Substitutions in a nanobody against the HigB-1 toxin

The starting design was a 116-residue nanobody modelled against the plasmid maintenance killer protein HigB-1, a toxin from Neisseria zoodegmatis. It sat across the target's N-terminal segment and neighbouring helices, relying mostly on its CDR2 and CDR3 loops.

Target sequence: MIKSFKHKGLAIFFETGNKAGIQANHAEKLKLQLSALNRATSPRDVNAPGWQLHQLSGNLKDHWSIKVNGNWRITFRFNGNDVEVVDYQDYH

Starting nanobody: EVQLVESGGGLVQAGGSLRLFCAASGFTVSEYSMAWLRQAPGKRREWVALITKYGNIYYADSVKDRFTISRDNAKNTVSLQMNSLKPEDTAIYFCARTSLFRPPLWGQGTQVTVSS

Here is the predicted structure of the unmutated complex.
């Protein structure tokens, strides 16, 4: 289950459906990805085709990344069966 | 069966304070994300404050550091402490049980009017 967000706009979208803090054309994909993250118990549960799941390195070694669209990615950390510090960024 | 009832609105001078209350029935507030939204005359409804079921709290930039959302699980209520009120805060304030995946549940709203 998703317990926390780093990105405020994505948190508001997940909790309310309000799109003001996200790229509006990502809303349907983000809804699918957030639904999967909310059900996930491990990183492999979000290893869908085209999501390009990979683990981050260095200070973010416990964090994972999946692709939204273009250069935009969601990053997150597992704490047991829960997902934390979900972030949403343009990785230019 | 499920219901939200807002109270505590009224007329207040600029710089003053009000505390709004949201009483829930038919469900437990701590199991859901709960929000305060507001709608000024002629404006779209905007979110103001959010408390998640995990206790994470978010504020709109326009009210940050002036408003405080809290939850009383024993009374099954959510409240909004509003300090340093401005005329721009004049609106109908709504309590909501919110979700990305389900239609929201709304209260009927409570009027807050801030005079200069």
């Amino acid at each position: 289950m998703i317990k926390s967000f780093k990105h405020k706009g994505l948190a508001i979208f997940f909790e309310t459906g309000n799109k003001a803090g996200i790229q509006a054309n990502h809303a349907e994909k983000l809804k699918l990805q957030l639904s999967a993250l909310n059900r996930a118990t491990s990183p492999r549960d979000v290893n869908a085709p085209g999501w390009q799941l990979h683990q981050l390195s260095g200070n973010l070694k416990d964090h994972w990344s999946i692709k939204v669209n273009g250069n935009w990615r969601i990053t997150f950390r597992f704490n047991g069966n829960d997902v934390e510090v979900v972030d949403y960024q343009d990785y230019h | 069966e499920v219901q939200l009832v807002e109270s505590g609105g009224g007329l207040v001078q600029a710089g003053g304070s009000l505390r709004l209350f949201c009483a829930a029935s038919g469900f437990t507030v701590s199991e859901y994300s709960m929000a305060w939204l507001r709608q000024a005359p002629g404006k779209r409804r905007e979110w103001v404050a959010l408390i998640t079921k995990y206790g994470n709290i978010y504020y709109a930039d326009s009210v940050k550091d002036r408003f405080t959302i809290s939850r009383d699980n024993a009374k099954n209520t959510v409240s909004l402490q509003m300090n340093s009120l401005k005329p721009e805060d004049t609106a109908i304030y709504f309590c909501a049980r919110t979700s990305l995946f389900r239609p929201p549940l709304w209260g009927q709203g409570t009027q807050v009017t801030v005079s200069s």

Residues are numbered sequentially along each chain, without an antibody numbering scheme. Target E15 lay at the centre of the interface, surrounded by binder S33, L50 and T52, with its backbone hydrogen-bonded to binder T98 and S99. On one side, CDR2 and the nearby framework covered target K3, K8, A11 and I12. On the other, CDR3 reached target F13, F14, K31 and S35.

All structures and binding outcomes here were computed predictions rather than measurements. Each trial made a substitution in the binder and was compared with the baseline, meaning the best design up to that point.

Trial 1 made Y54H in CDR2, where the tyrosine rested against target K3. The substitution was predicted to leave the binder about as potent at binding as the baseline, and it was not kept. Histidine touched target M1 and K3 and hydrogen-bonded to the backbone of target I2, but the added contacts brought no clear benefit.

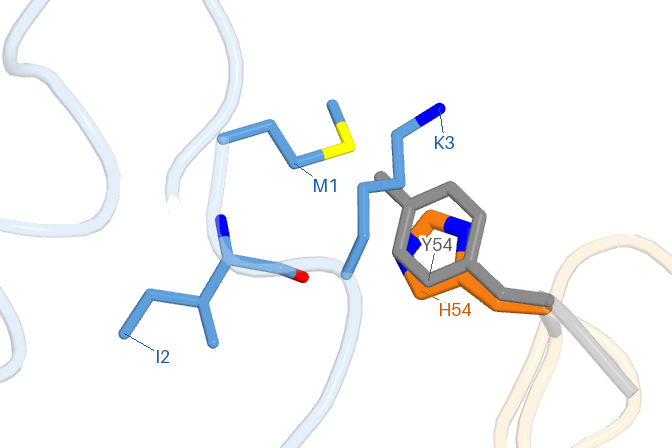
Y54H beside target M1, I2 and K3, with the old side chain in gray, the new one in orange and target residues in blue. The close-ups each come from a single predicted structure, whose polar contacts are dashed; a bond that most other predictions lack is treated as absent in the text.

Trial 2 replaced the same tyrosine beside target K3 with a branched aliphatic residue. Placed in the baseline, Y54I left predicted binding about where it was, so tyrosine stayed. Isoleucine still met target K3, while binder F101 lost contact with target F14. Nonpolar character alone was apparently not enough to improve this position.

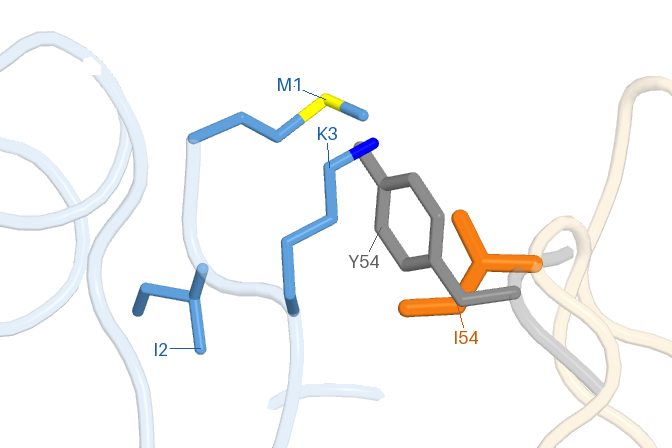
Y54I shown with target M1, I2 and K3.

Trial 3 tried Y54F, removing just the hydroxyl from the ring next to target K3. Following this substitution, the nanobody was predicted to bind more strongly, and Y54F entered the baseline. Phenylalanine lay against both target M1 and K3. Histidine had also reached both, so the gain may have come from setting a larger, less polar ring against the methionine and the lysine's hydrocarbon stem.

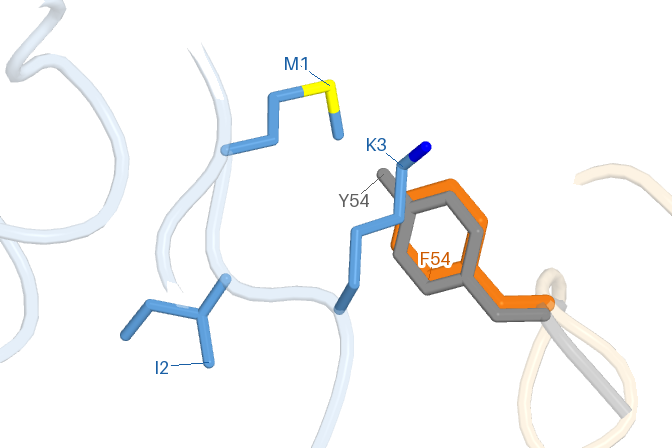
Y54F shown with target M1, I2 and K3.

Trial 4 enlarged the ring touching target M1 and K3 with F54W. The change seemed to do little to computed binding, and phenylalanine remained. Tryptophan preserved both contacts and added a hydrogen bond to the backbone of target I2. As with histidine, that bond came without a gain, perhaps because it only replaced bonds to water.

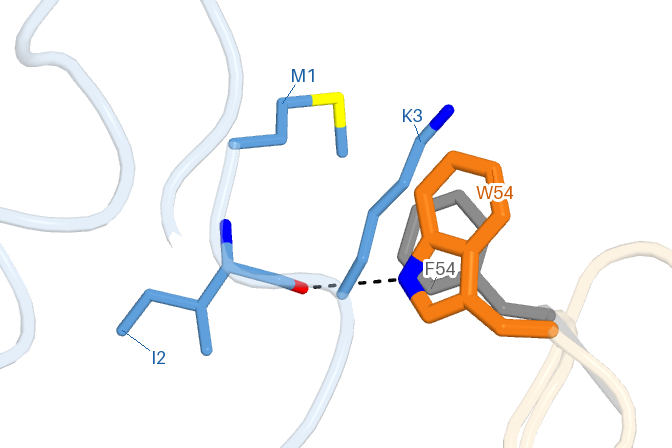
F54W shown with target M1, I2 and K3.

Trial 5 moved to CDR3 with F101Y, adding a hydroxyl to a ring nestled against target F14, K31 and S35. For this variant, the modelled interface bound much as before, and the baseline was unchanged. Tyrosine stayed against target K31 and S35 and hydrogen-bonded to their backbones, but lost target F14. The polar gains may have been offset by the lost aromatic contact.

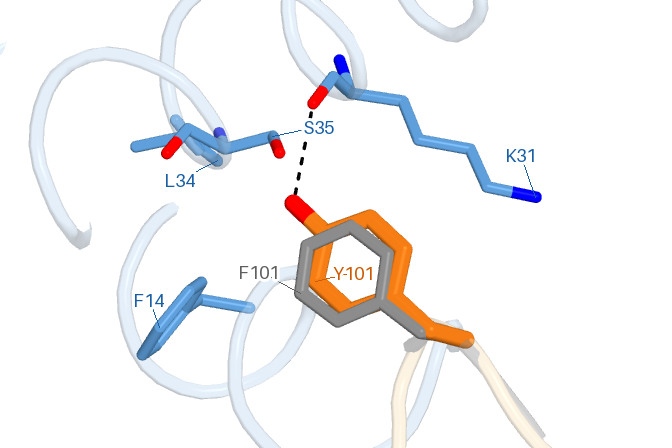
F101Y shown with target F14, K31, L34 and S35.

Trial 6 made T98E in CDR3, where threonine hydrogen-bonded to the backbone of target E15 and touched target T16. The substitution was predicted to make the nanobody a far weaker binder and was dropped. Glutamate still touched target T16, and binder L50 gained contact with target I12, but the hydrogen bond disappeared. That loss probably mattered, as may the arrival of a negative charge near target E15.

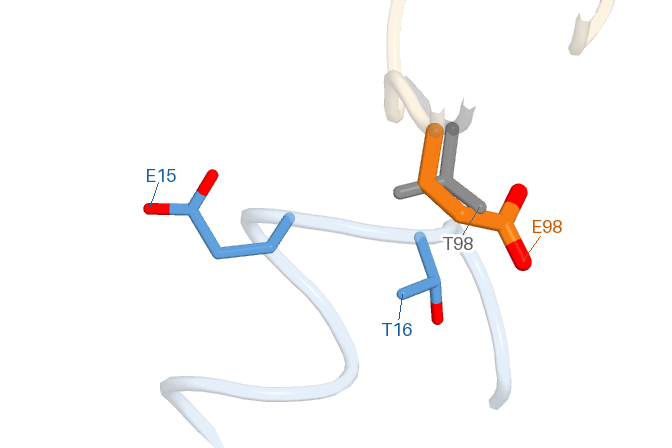
T98E shown with target E15 and T16.

Trial 7, F54G, removed the side chain that lay against target M1 and K3. In the baseline, it shifted predicted binding sharply for the worse and was discarded. Glycine made no lasting contact with the target. This suggested that the ring supplied valuable packing, although a more flexible CDR2 could also have contributed.

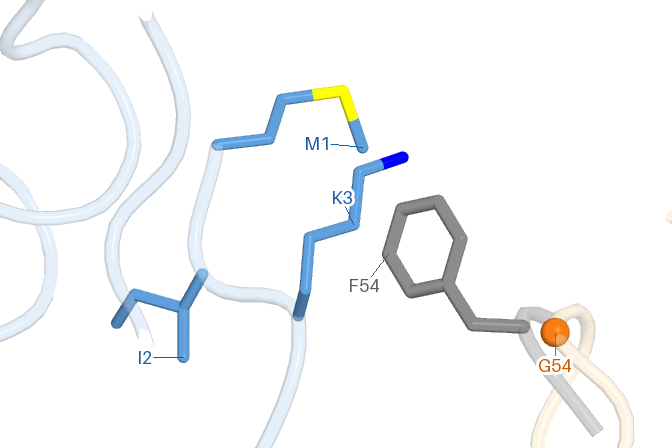
F54G shown with target M1, I2 and K3.

Trial 8 made Y32H in CDR1, at a tyrosine with no consistent contact with the target. Afterwards, the nanobody was predicted to bind more strongly, and the baseline became Y32H+Y54F. Histidine did not settle against the target either, so the contacts did not explain the improvement.

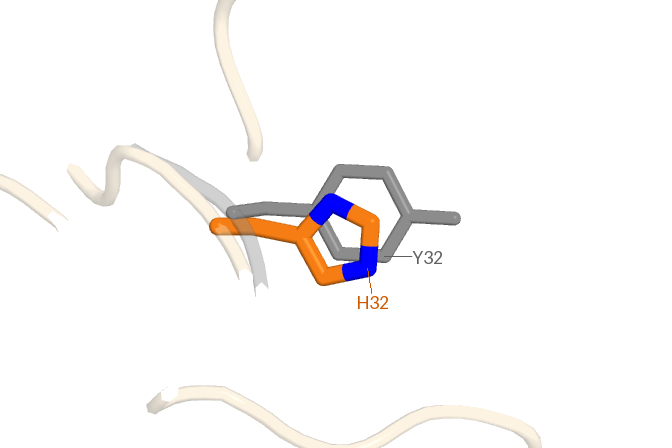
Y32H, with no target residue close enough to be drawn.

Trial 9 tried T52L in CDR2, replacing a small polar residue that sat against target E15. The change seemed to hurt predicted binding badly, and threonine stayed. The variant could not be placed reliably on the target, leaving no contacts to interpret. One possibility was that leucine was too bulky and greasy for the space beside the glutamate.

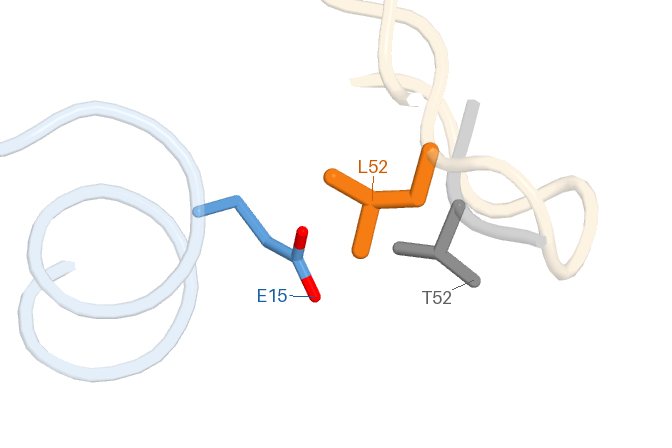
T52L shown with target E15.

Trial 10, F101I, exchanged the CDR3 ring touching target F14, K31 and S35 for a shorter, branched side chain. This variant's interface was predicted to bind worse, so it was set aside. Isoleucine only grazed target S35. Since phenylalanine and tyrosine had performed alike, the position probably needed the reach and flat surface of an aromatic ring.

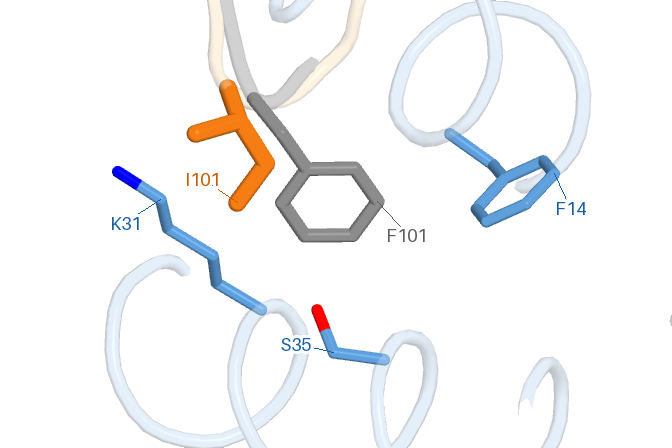
F101I shown with target F14, K31 and S35.

Trial 11 made S33I in CDR1, where serine both touched target E15 and hydrogen-bonded to it. The substitution was predicted to render the nanobody far less potent at binding and was not kept. No dependable arrangement of the complex emerged. Isoleucine offered more bulk and no hydroxyl, which plausibly made it a poor neighbour for a charged carboxylate.

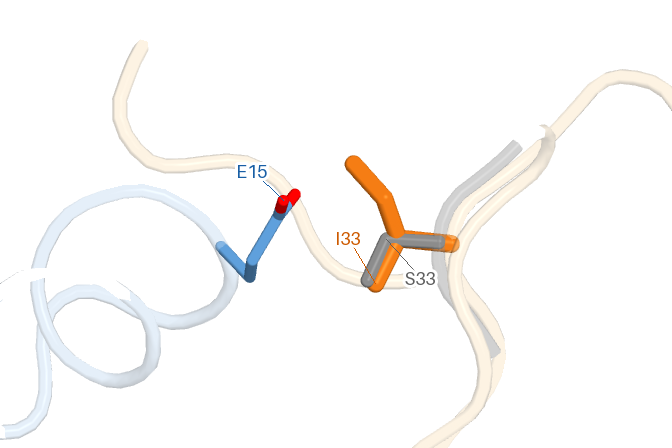
S33I shown with target E15.

Trial 12, S33R, replaced that hydrogen-bonding partner of target E15 with a long, positively charged residue. Placed in the baseline, it caused a large unfavorable shift in computed binding, and serine remained. Arginine lay against target E15 and formed a salt bridge with it, but the backbone hydrogen bond between binder S99 and target E15 was lost. Making room for arginine may have disturbed CDR3 more than the charge pairing could repay.

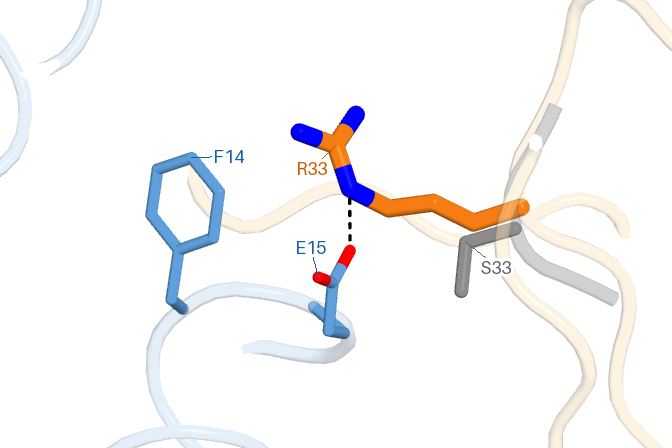
S33R shown with target F14 and E15.

Trial 13 returned to F54W at the ring touching target M1 and K3, now with Y32H present. Following the substitution, the nanobody was expected to bind about as strongly as before, and phenylalanine was retained. Tryptophan again met both residues and hydrogen-bonded to the backbone of target I2, suggesting that the two rings served similarly in either background.

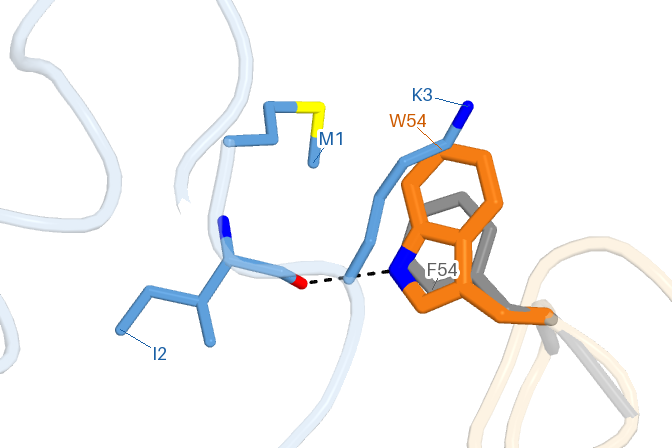
F54W shown with target M1, I2 and K3.

Trial 14 tried S33T, adding a methyl group to the serine that touched and hydrogen-bonded to target E15. The change seemed to help predicted binding, and it joined the baseline. Threonine kept the hydrogen bond, though not serine's packing contact. Binder L50 traded contact with target T16 for target I12, and binder L100 gained a backbone-to-backbone hydrogen bond with target F14. Retaining the hydroxyl while adding only a little bulk may have let the neighbouring loops seat better.

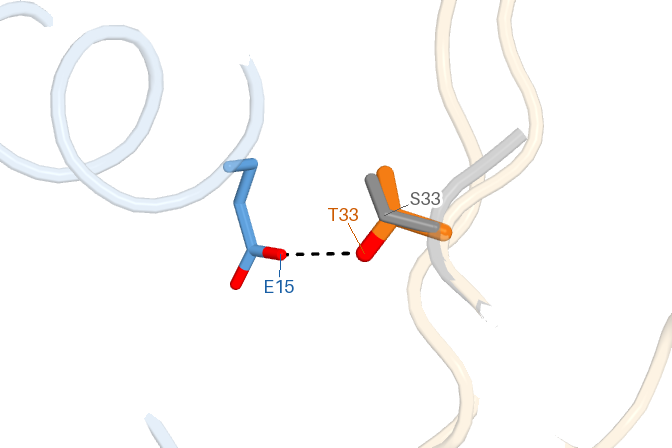
S33T shown with target E15.

Trial 15 made Y58Q in CDR2, where tyrosine covered target A11 and I12 on a helix. The variant's modelled interface bound worse, and tyrosine stayed. Glutamine reached target I12 but no longer A11. A flexible polar side chain was probably a poorer cover for this nonpolar patch than a broad ring.

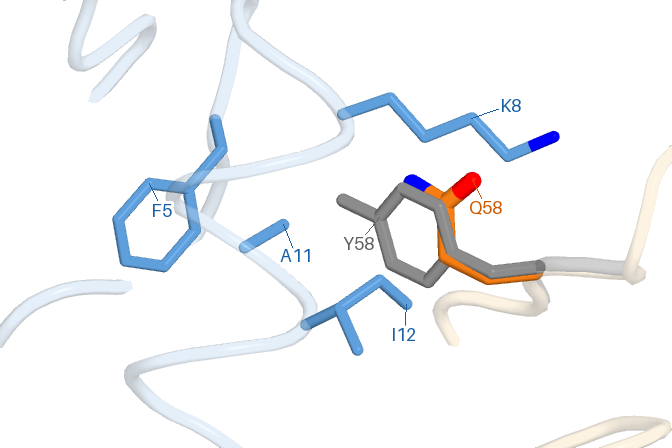
Y58Q shown with target F5, K8, A11 and I12.

Trial 16, L50F, enlarged a CDR2 residue lying against target I12 and E15. It was predicted to make the nanobody far less potent at binding, so leucine was retained. Phenylalanine kept both contacts and added target T16, but binder Y58 lost its contact with target I12. The ring may have crowded a closely fitted part of the interface at its neighbour's expense.

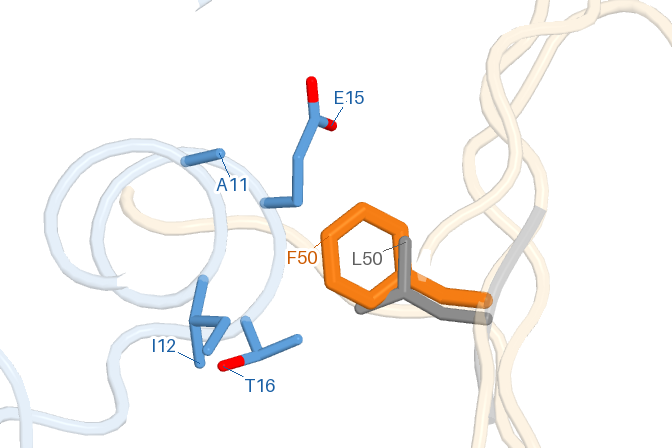
L50F shown with target A11, I12, E15 and T16.

The best design overall carried Y32H+S33T+Y54F. It was predicted to bind far better than the starting nanobody, and its interface was modelled with confidence.

Final nanobody: EVQLVESGGGLVQAGGSLRLFCAASGFTVSEHTMAWLRQAPGKRREWVALITKFGNIYYADSVKDRFTISRDNAKNTVSLQMNSLKPEDTAIYFCARTSLFRPPLWGQGTQVTVSS

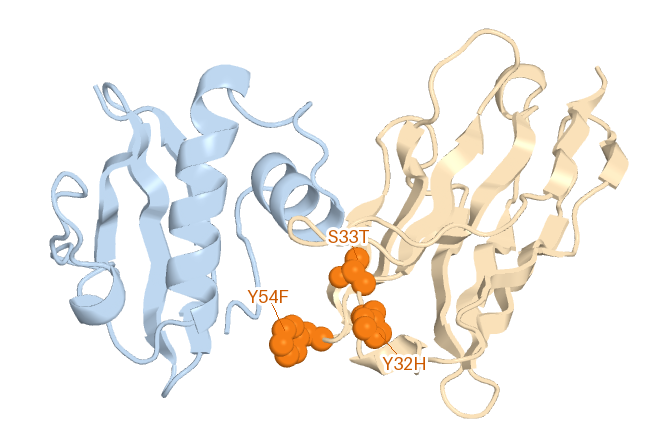
The whole final complex, with the target in pale blue, the binder in pale orange and the side chains changed by Y32H+S33T+Y54F as orange spheres.

Taken together, the predictions favored a close fit around target E15. Binder position 33 needed a small side chain with a hydroxyl, and threonine did best among those tried. Binder T52 and L50 flanked the glutamate, while T98 and S99 held its backbone. Larger residues at binder positions 50 and 52, isoleucine or arginine at 33, and glutamate at 98 all carried heavy predicted costs in these trials.

Around that centre, the predictions favored aromatic rings on the binder: phenylalanine or tryptophan at 54 against target M1 and K3, tyrosine at 58 over target A11 and I12, and phenylalanine or tyrosine at 101 against target K31 and S35. They also preferred histidine to tyrosine at binder position 32, for no evident reason. Binder W47, Y59 and D61 engaged target K8, and binder K53, N56 and L100 made further contacts, but none of these was varied.

For this target, the predictions thus favored keeping the outer rings and the compact hydrogen-bonding centre, and avoiding any new contact, even a salt bridge, that came at the expense of the hold on target E15's backbone.